The target was a PPC domain-containing protein from Christensenella hongkongensis, possibly a single domain of the full protein. Its binding site spanned several strands, the adjoining loops and the end of a helix.

Target sequence: MKYRVFGETIALRLEKGDKIMECIKDICTRVTAVKAGTISGLGACRTATLGVYNLPGKEYIPHDYEGNLELASLTGNVSQMNGEVYLHIHAVFGDEKGNVYAGHLNEAEISATGEIFITVLDGVIDRKYSDEIGLNLMQF

Starting minibinder, 78 residues: GLSRAEKIKKIRREMKEAKRKIKYYKKKIKKYKKKIKNTDDDEELDEYEDIYWMYKFKFYMAKRKLRRLKRELKELLQ

Structure prediction before any mutation:
């Protein structure tokens, strides 16, 4: 991957074989040390793992996809939990048949290119696990 | 919280640290800019550009932090 800086925003270009979550985490940890930020992007992927949260069961239901996947939308944020970078990203993919797959992004591998913007916010957003919901919620 | 005097001490310490980081990052930016110009190797170029842009970002953020600290100090000294 390669990246360039525009003030508080990082423009990130992912290459074939790059894993989206791994690359975003590397930038957020190594380059920005970001503790609050926004993330958006698009691209093309060969594989993707998406989850849908099952509230009664307090678990993500995972689904794996493979093939020619258009990453039509990547939206999320970065925060911290227990001193570590915490990523929360959802994605929408389309395939050649016109099917749409959406959910919580666990990971995806770039097939051609990925174009991602990360904007660092001035501050810190912490996360804490909620027993009621079973998710790590932003703390305000 | 902190008293007014304690806040001023903390801000002055943080400003000194930010100034040190700005000098360090500026030096690194110049170093890697020269390395980029002088390399013909694609792998070295990729490495040097990554490091160059990392220090460019850290430099920007340290300068932004210093400006914020200067404003806060001015308000406390009024």
């Amino acid at each position: 991957m390669k990246y360039r800086v525009f003030g508080e925003t990082i423009a990130l270009r992912l290459e074939k074989g790059d894993k989206i979550m791994e690359c975003i985490k590397d930038i957020c940890t190594r380059v920005t040390a970001v503790k609050a930020g926004t993330i958006s992007g698009l691209g093309a992927c060969r594989t993707a793992t998406l989850g849908v949260y099952n509230l009664p069961g307090k678990e993500y239901i995972p689904h794996d996809y493979e093939g020619n996947l258009e990453l039509a939308s990547l939206t999320g944020n970065v925060s911290q939990m227990n001193g570590e970078v915490y990523l929360h990203i959802h994605a929408v993919f389309g395939d050649e048949k016109g099917n749409v797959y959406a959910g919580h992004l666990n990971e995806a591998e770039i097939s051609a290119t990925g174009e991602i913007f990360i904007t660092v916010l001035d501050g810190v957003i912490d996360r804490k696990y909620s027993d009621e919901i079973g998710l790590n919620l932003m703390q305000f | 919280g902190l008293s007014r005097a304690e806040k001023i001490k903390k801000i002055r310490r943080e400003m000194k640290e930010a100034k040190r980081k700005i000098k360090y990052y500026k030096k690194k930016i110049k170093k890697y800019k020269k390395k980029i110009k002088n390399t013909d190797d694609d792998e070295e170029l990729d490495e040097y550009e990554d490091i160059y842009w990392m220090y460019k970002f850290k430099f920007y953020m340290a300068k932004r932090k210093l400006r914020r600290l200067k404003r806060e100090l001015k308000e406390l000294l009024q």

The binder met the site with its second helix, where every substitution below was located. Binder F57 lay against a largely hydrophobic patch formed by target V5, I10, V31, T32 and V120, with binder W53 and M54 close by. Around this center, binder D46, D50 and R64 formed salt bridges with target K2, R30 and E8, respectively.

All structures were computer models, and effects on binding were predicted by scoring them, not measured. Each step modified the working design, the best one found up to that point.

## Step 1: F57Y

F57Y was predicted to bind far more weakly and was dropped. The phenylalanine had contacted target V5, E8, I10, V31, T32 and V120, whereas the tyrosine variant could not be placed reliably. Its added hydroxyl may have been costly to bury in such nonpolar surroundings.

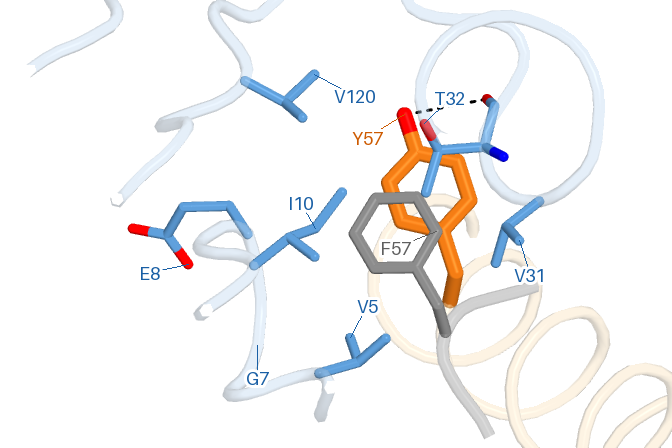
F57Y, with the old side chain in gray, the new one in orange and target residues, including V5, I10, V31 and V120, in blue. Only one of the repeated predictions is pictured each time, with dashes for its possible hydrogen bonds; some don't hold up in repeat predictions, and the text doesn't count them.

## Step 2: M54E

The predicted effect of M54E was strongly negative. Methionine had rested against target V31 and made a backbone hydrogen bond with target Y3. Glutamate gave no dependable model of the complex, plausibly because it brought a charge up against the valine. M54 was retained.

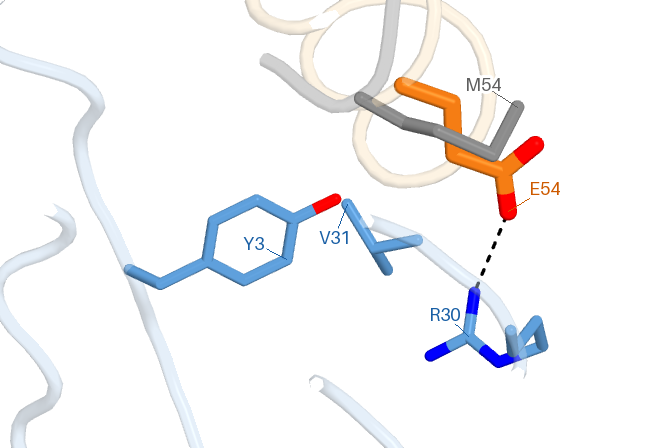
M54E beside target Y3, R30 and V31.

## Step 3: R68L

R68L left predicted binding about the same and was not adopted. Both arginine and leucine only grazed target D122, consistent with a peripheral position. Binder M61 gained a contact with target E8, without evident benefit.

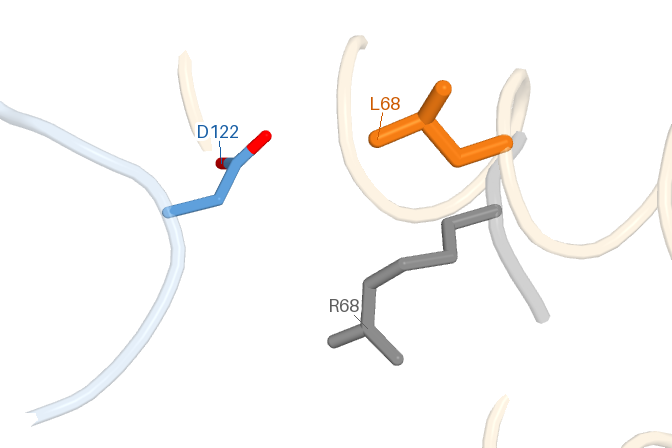
R68L near target D122.

## Step 4: R64K

With R64K, the design was predicted to bind more tightly, and it became the working design. Lysine preserved the positive charge and the salt bridge that arginine had made with target E8. The contacts therefore did not explain the gain.

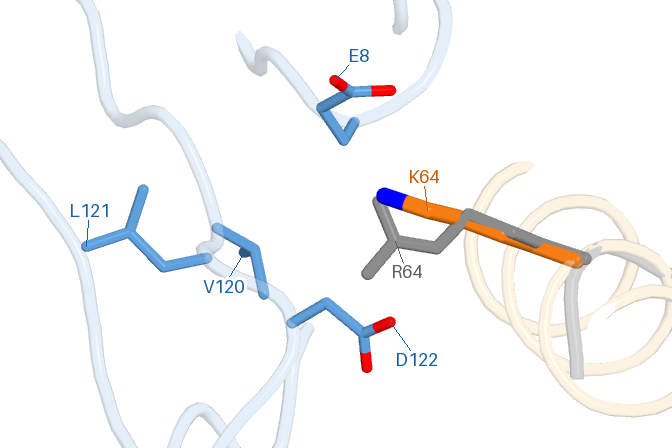
R64K with target E8, V120, L121 and D122.

## Step 5: F57V

F57V was far inferior by the score and was set aside. The aromatic ring had spanned the target's hydrophobic patch, and the valine variant had no convincing bound arrangement. Valine is also nonpolar, but it may have covered too little surface to anchor the helix in this sequence.

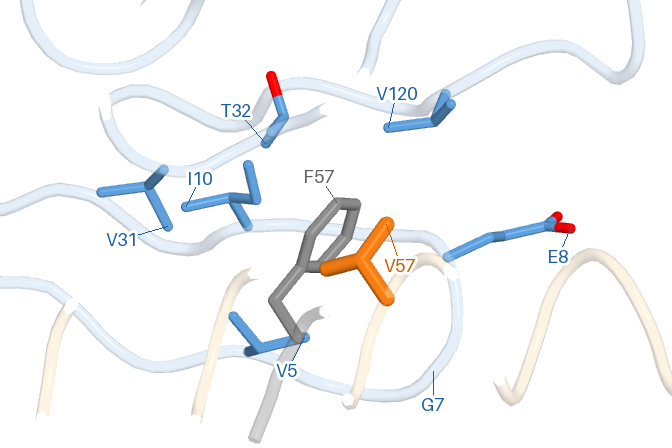
F57V facing target V5, I10, V31, T32 and V120.

## Step 6: F57V, K58R and K65N

Together, F57V, K58R and K65N were predicted to bind better, and all three were carried forward. V57 kept the contacts with target V5, I10, V31 and T32, gave up E8 and V120, and added Y3. Where K58 had hydrogen-bonded to the backbone of target V31, R58 also reached that of R30. Position 65 had no consistent target contact before or after.

Nearby, binder Y60 moved from target E8 to V5, binder M61 gained target T32, and binder K64 traded its salt bridge with E8 for a packing contact. Since F57V alone had been strongly unfavorable, one or both accompanying substitutions apparently compensated. Its place at the interface made K58R the likelier candidate, but it was not separated from K65N.

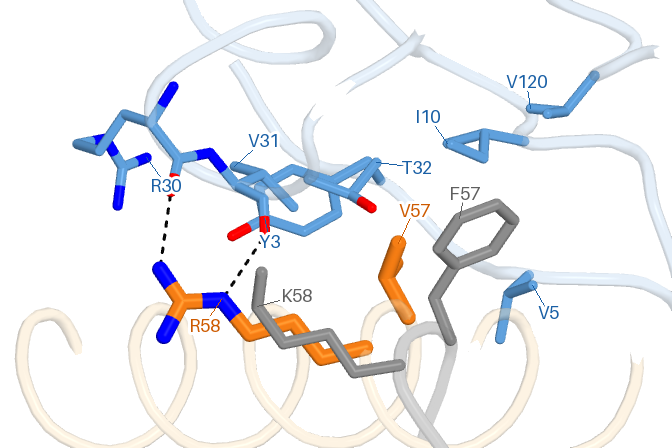
F57V and K58R with target Y3, V5, I10, R30, V31 and T32.

## Step 7: D50S

D50S was predicted to bind much worse, so the aspartate stayed. D50 had formed a salt bridge with target R30 and had both packed against and hydrogen-bonded to target Y3. No reliable complex emerged with serine, which is neutral and was probably too short to maintain this network.

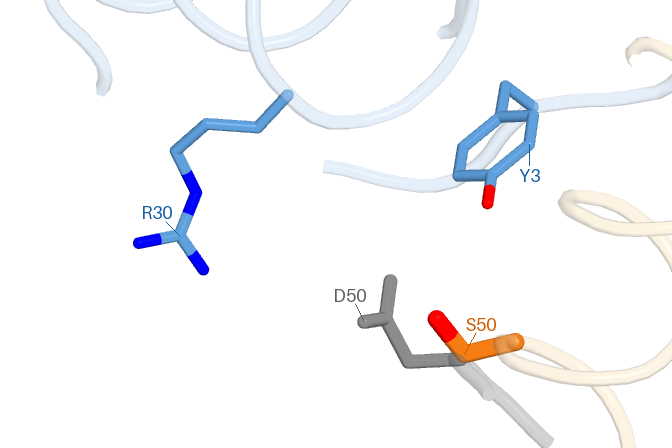
D50S beside target Y3 and R30.

## Step 8: V57F, R58K and K64R

The combination of V57F, R58K and K64R, which restored three starting residues, was inferior by the score and was not kept. F57 regained target E8 and V120 but lost Y3, and K58 held the same backbone hydrogen bonds as arginine. R64 only skimmed the surface, whereas K64 had packed against target E8 and paired with target D122.

Binder Y60 also returned from target V5 to E8, while binder M61 and R68 lost target T32 and D122, respectively. Looser contact around D122 may have contributed, although no single substitution could be blamed.

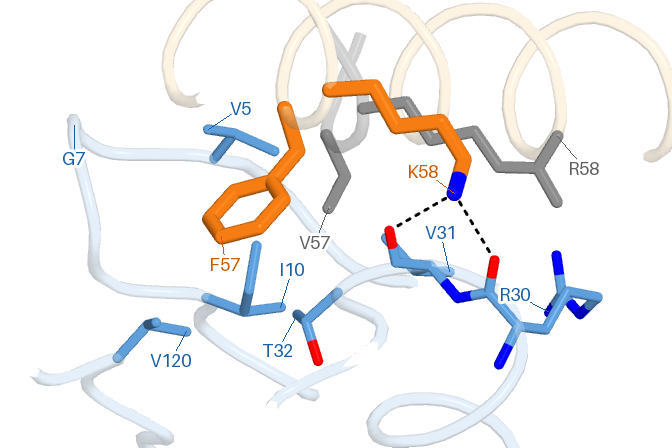
V57F and R58K with target V5, I10, R30, V31 and V120.

## Step 9: W53Q

The predicted effect of W53Q was roughly neutral, and the working design kept W53. Tryptophan had lain against target Y3 and R4, while glutamine touched only Y3. Binder D50 lost its interactions with Y3 but gained a salt bridge with target K2. The large ring thus appeared dispensable, perhaps because the new charge pair offset the losses.

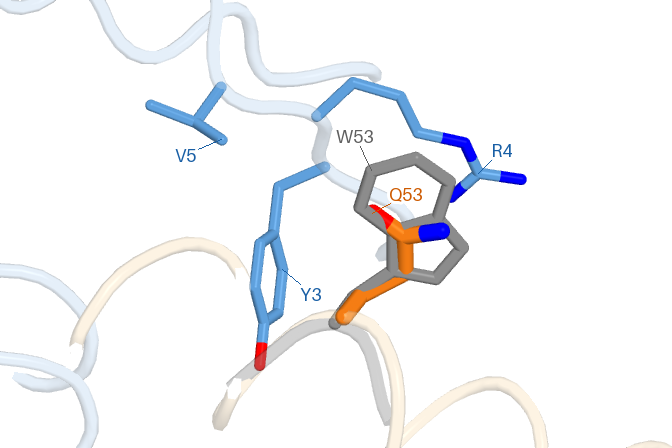
W53Q alongside target Y3, R4 and V5.

## Step 10: D50E, W53T and R58V

A variant carrying D50E, W53T and R58V was predicted to bind far more weakly and was discarded. The original residues had engaged target Y3, R4, R30 and V31, and the variant could not be positioned with confidence. Valine has no side-chain hydrogen-bond donor, threonine offers less surface than tryptophan, and glutamate holds its charge farther out than aspartate. Any of these differences could have mattered.

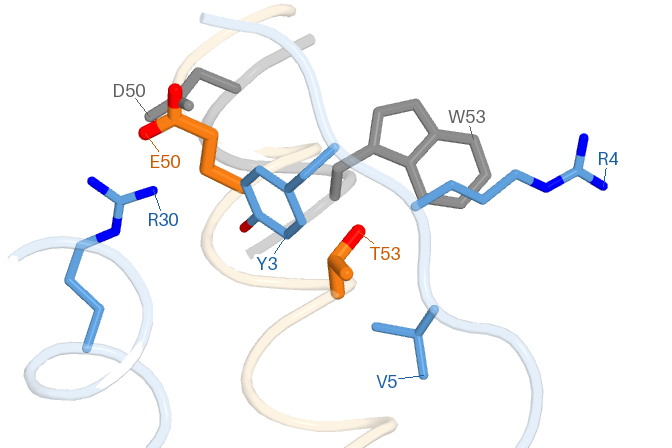
D50E and W53T with target Y3, R4, V5 and R30.

## Step 11: R58Q

R58Q had a large negative predicted effect, and arginine was retained. R58 had donated hydrogen bonds to the backbone of target R30 and V31, at the end of a helix, where exposed carbonyls often favor a positive group. Glutamine yielded no trustworthy complex, suggesting that charge or reach was needed as well as polarity.

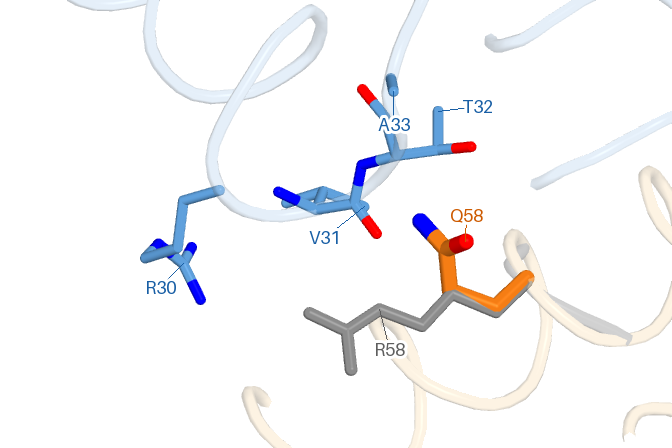
R58Q, with the variant superimposed on the earlier design's pose, near target R30, V31, T32 and A33.

## Step 12: K64N

K64N was predicted to bind about as well as the working design and was not taken up. Asparagine lost the salt bridge with target D122, stayed against E8 and added a hydrogen bond to the backbone of G7. Binder M61 also picked up target I10. These exchanges may have roughly canceled out.

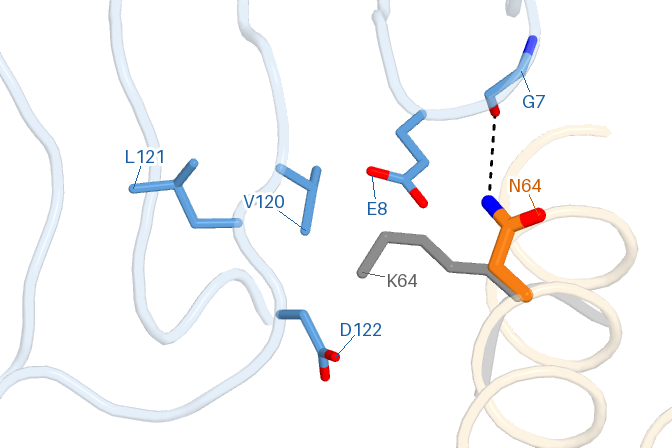
K64N among target G7, E8, V120 and D122.

## Step 13: V57R, R58E and Y60M

With V57R, R58E and Y60M, the design was predicted to bind far worse, and none of them was kept. No credible bound model remained. V57R would put a charge into the hydrophobic patch, R58E would bring an acid toward the backbone carbonyls of target R30 and V31, and Y60M would alter the contact with target V5. The first two seemed more disruptive chemically, but their effects were not isolated.

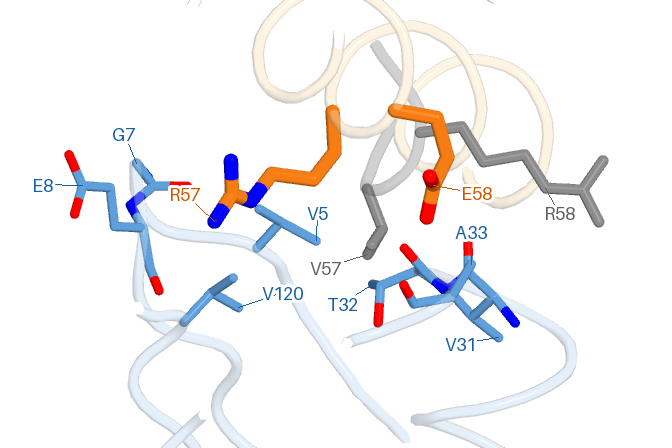
V57R and R58E with target V5, E8, V31, T32 and V120.

## Step 14: D46E, W53M and R71H

The joint predicted effect of D46E, W53M and R71H was strongly negative, leaving the working design unchanged. Binder D46 and R71 had formed salt bridges with target K2 and D122 at opposite ends of the interface, while W53 had covered target Y3 and R4. The variant's placement was uncertain. A longer acid and a mostly neutral histidine could have disturbed both bridges, though altered packing at position 53 could not be excluded.

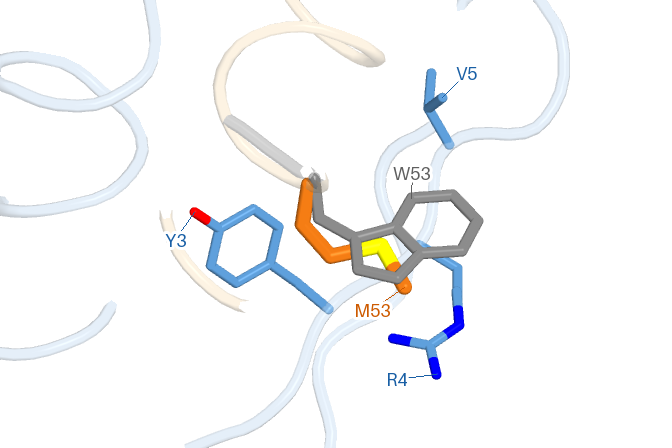
W53M, with the variant overlaid on the earlier design's pose, beside target Y3, R4 and V5.

## Step 15: M61L

M61L was markedly inferior by the score and was rejected. Methionine had fitted against target E8, T32 and V120, but leucine produced no well-defined complex. Because both are hydrophobic, shape was the likely cause: the shorter, branched leucine may not have fitted a space suited to a flexible, unbranched chain.

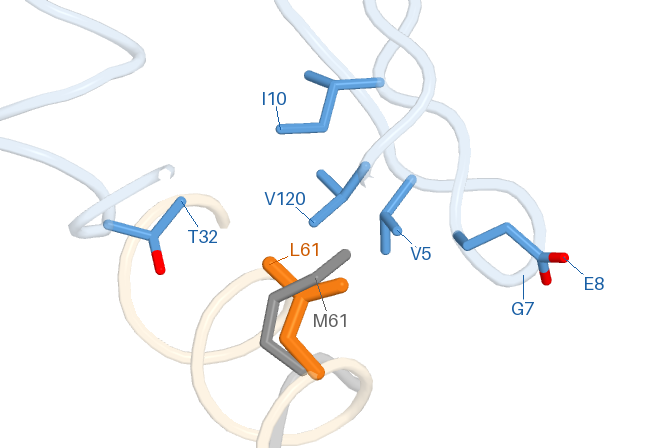
M61L facing target E8, I10, T32 and V120.

## Step 16: D50Y, W53E and R58Q

Combining D50Y, W53E and R58Q gave a design predicted to bind much more weakly, and it was not pursued. The substitutions removed the acid paired with target R30, the ring lying on target Y3 and R4, and the arginine bonded to the target backbone. No reliable pose was found. R58Q had been very unfavorable alone, so little could be inferred about the other two.

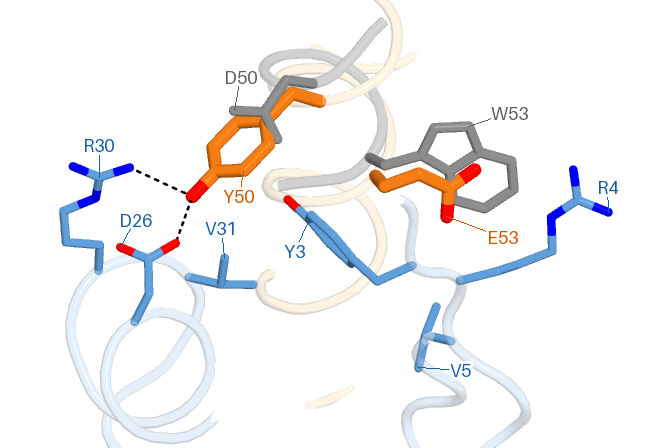
D50Y and W53E with target Y3, R4, D26 and R30.

## Step 17: Y60A

Y60A was predicted to bind more tightly and entered the working design. Alanine touched target V5 just as tyrosine had, so the contacts offered no direct explanation. Removing a bulky ring that no longer hydrogen-bonded to target E8 may have let the helix settle more easily.

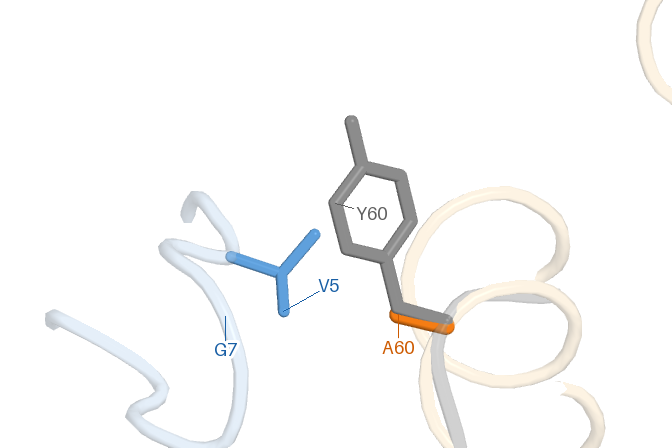
Y60A next to target V5 and G7.

## Step 18: D46A

The predicted effect of D46A was large and negative, so D46 remained. Aspartate had formed a salt bridge with target K2, which alanine cannot make, and the variant lacked a dependable binding mode. This suggested that the charge pair helped to secure that end of the helix.

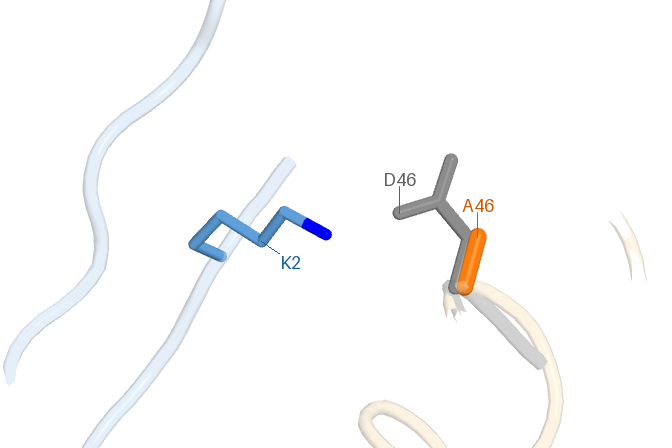
D46A, with the variant placed on the earlier design's pose, near target K2.

## Step 19: D46L

D46L was predicted to bind far worse and was not retained. Leucine is closer to aspartate in size but cannot pair with the charge of target K2, and the complex again could not be modeled confidently. Taken with D46A, this pointed to the lost carboxylate rather than lost bulk.

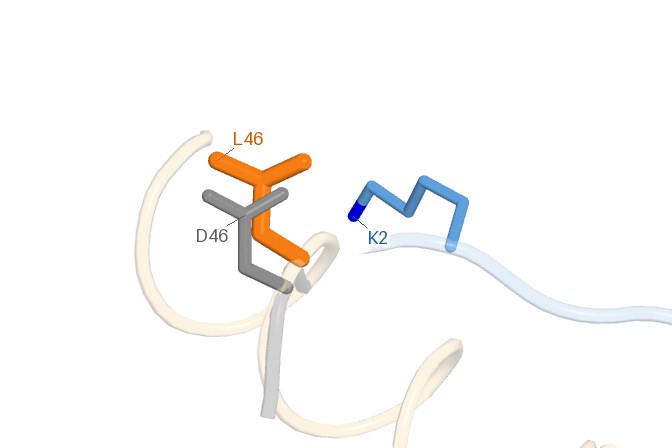
D46L, with the variant aligned to the earlier design's pose, near target K2.

## Final design and target preferences

The best design came from step 17 and carried F57V, K58R, Y60A, K65N and R64K. It was predicted to bind far better than the starting design, and its interface was modeled with confidence.

Final sequence: GLSRAEKIKKIRREMKEAKRKIKYYKKKIKKYKKKIKNTDDDEELDEYEDIYWMYKVRFAMAKKNLRRLKRELKELLQ

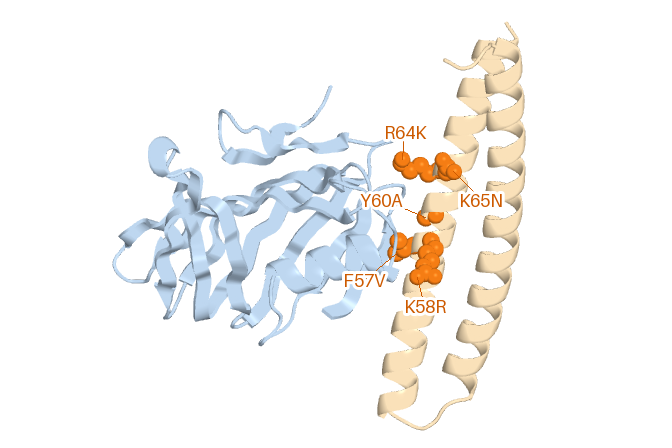
The final complex, with the target in pale blue, the binder in pale orange and side chains that differ from the start as orange spheres.

The predictions favored a helix with a nonpolar center held by polar anchors. At the center, they supported binder M54 against target V31, V57 on the hydrophobic patch, a small A60 against target V5, and a flexible M61 against target T32 and V120. Valine at position 57 was favored only when K58R and K65N accompanied it.

The preferred anchors were aspartates at binder positions 46 and 50, facing target K2 and the Y3 and R30 pair, and a long, positive side chain at position 58 for the backbone of target R30 and V31. Other binder positions were more tolerant: 53 accepted glutamine, 68 accepted leucine in the starting design, and 64 favored lysine over arginine but also accepted asparagine.

The predictions argued against removing the charge at binder positions 46, 50 or 58, adding polar or charged groups at 54 or 57, and replacing M61 with the branched leucine.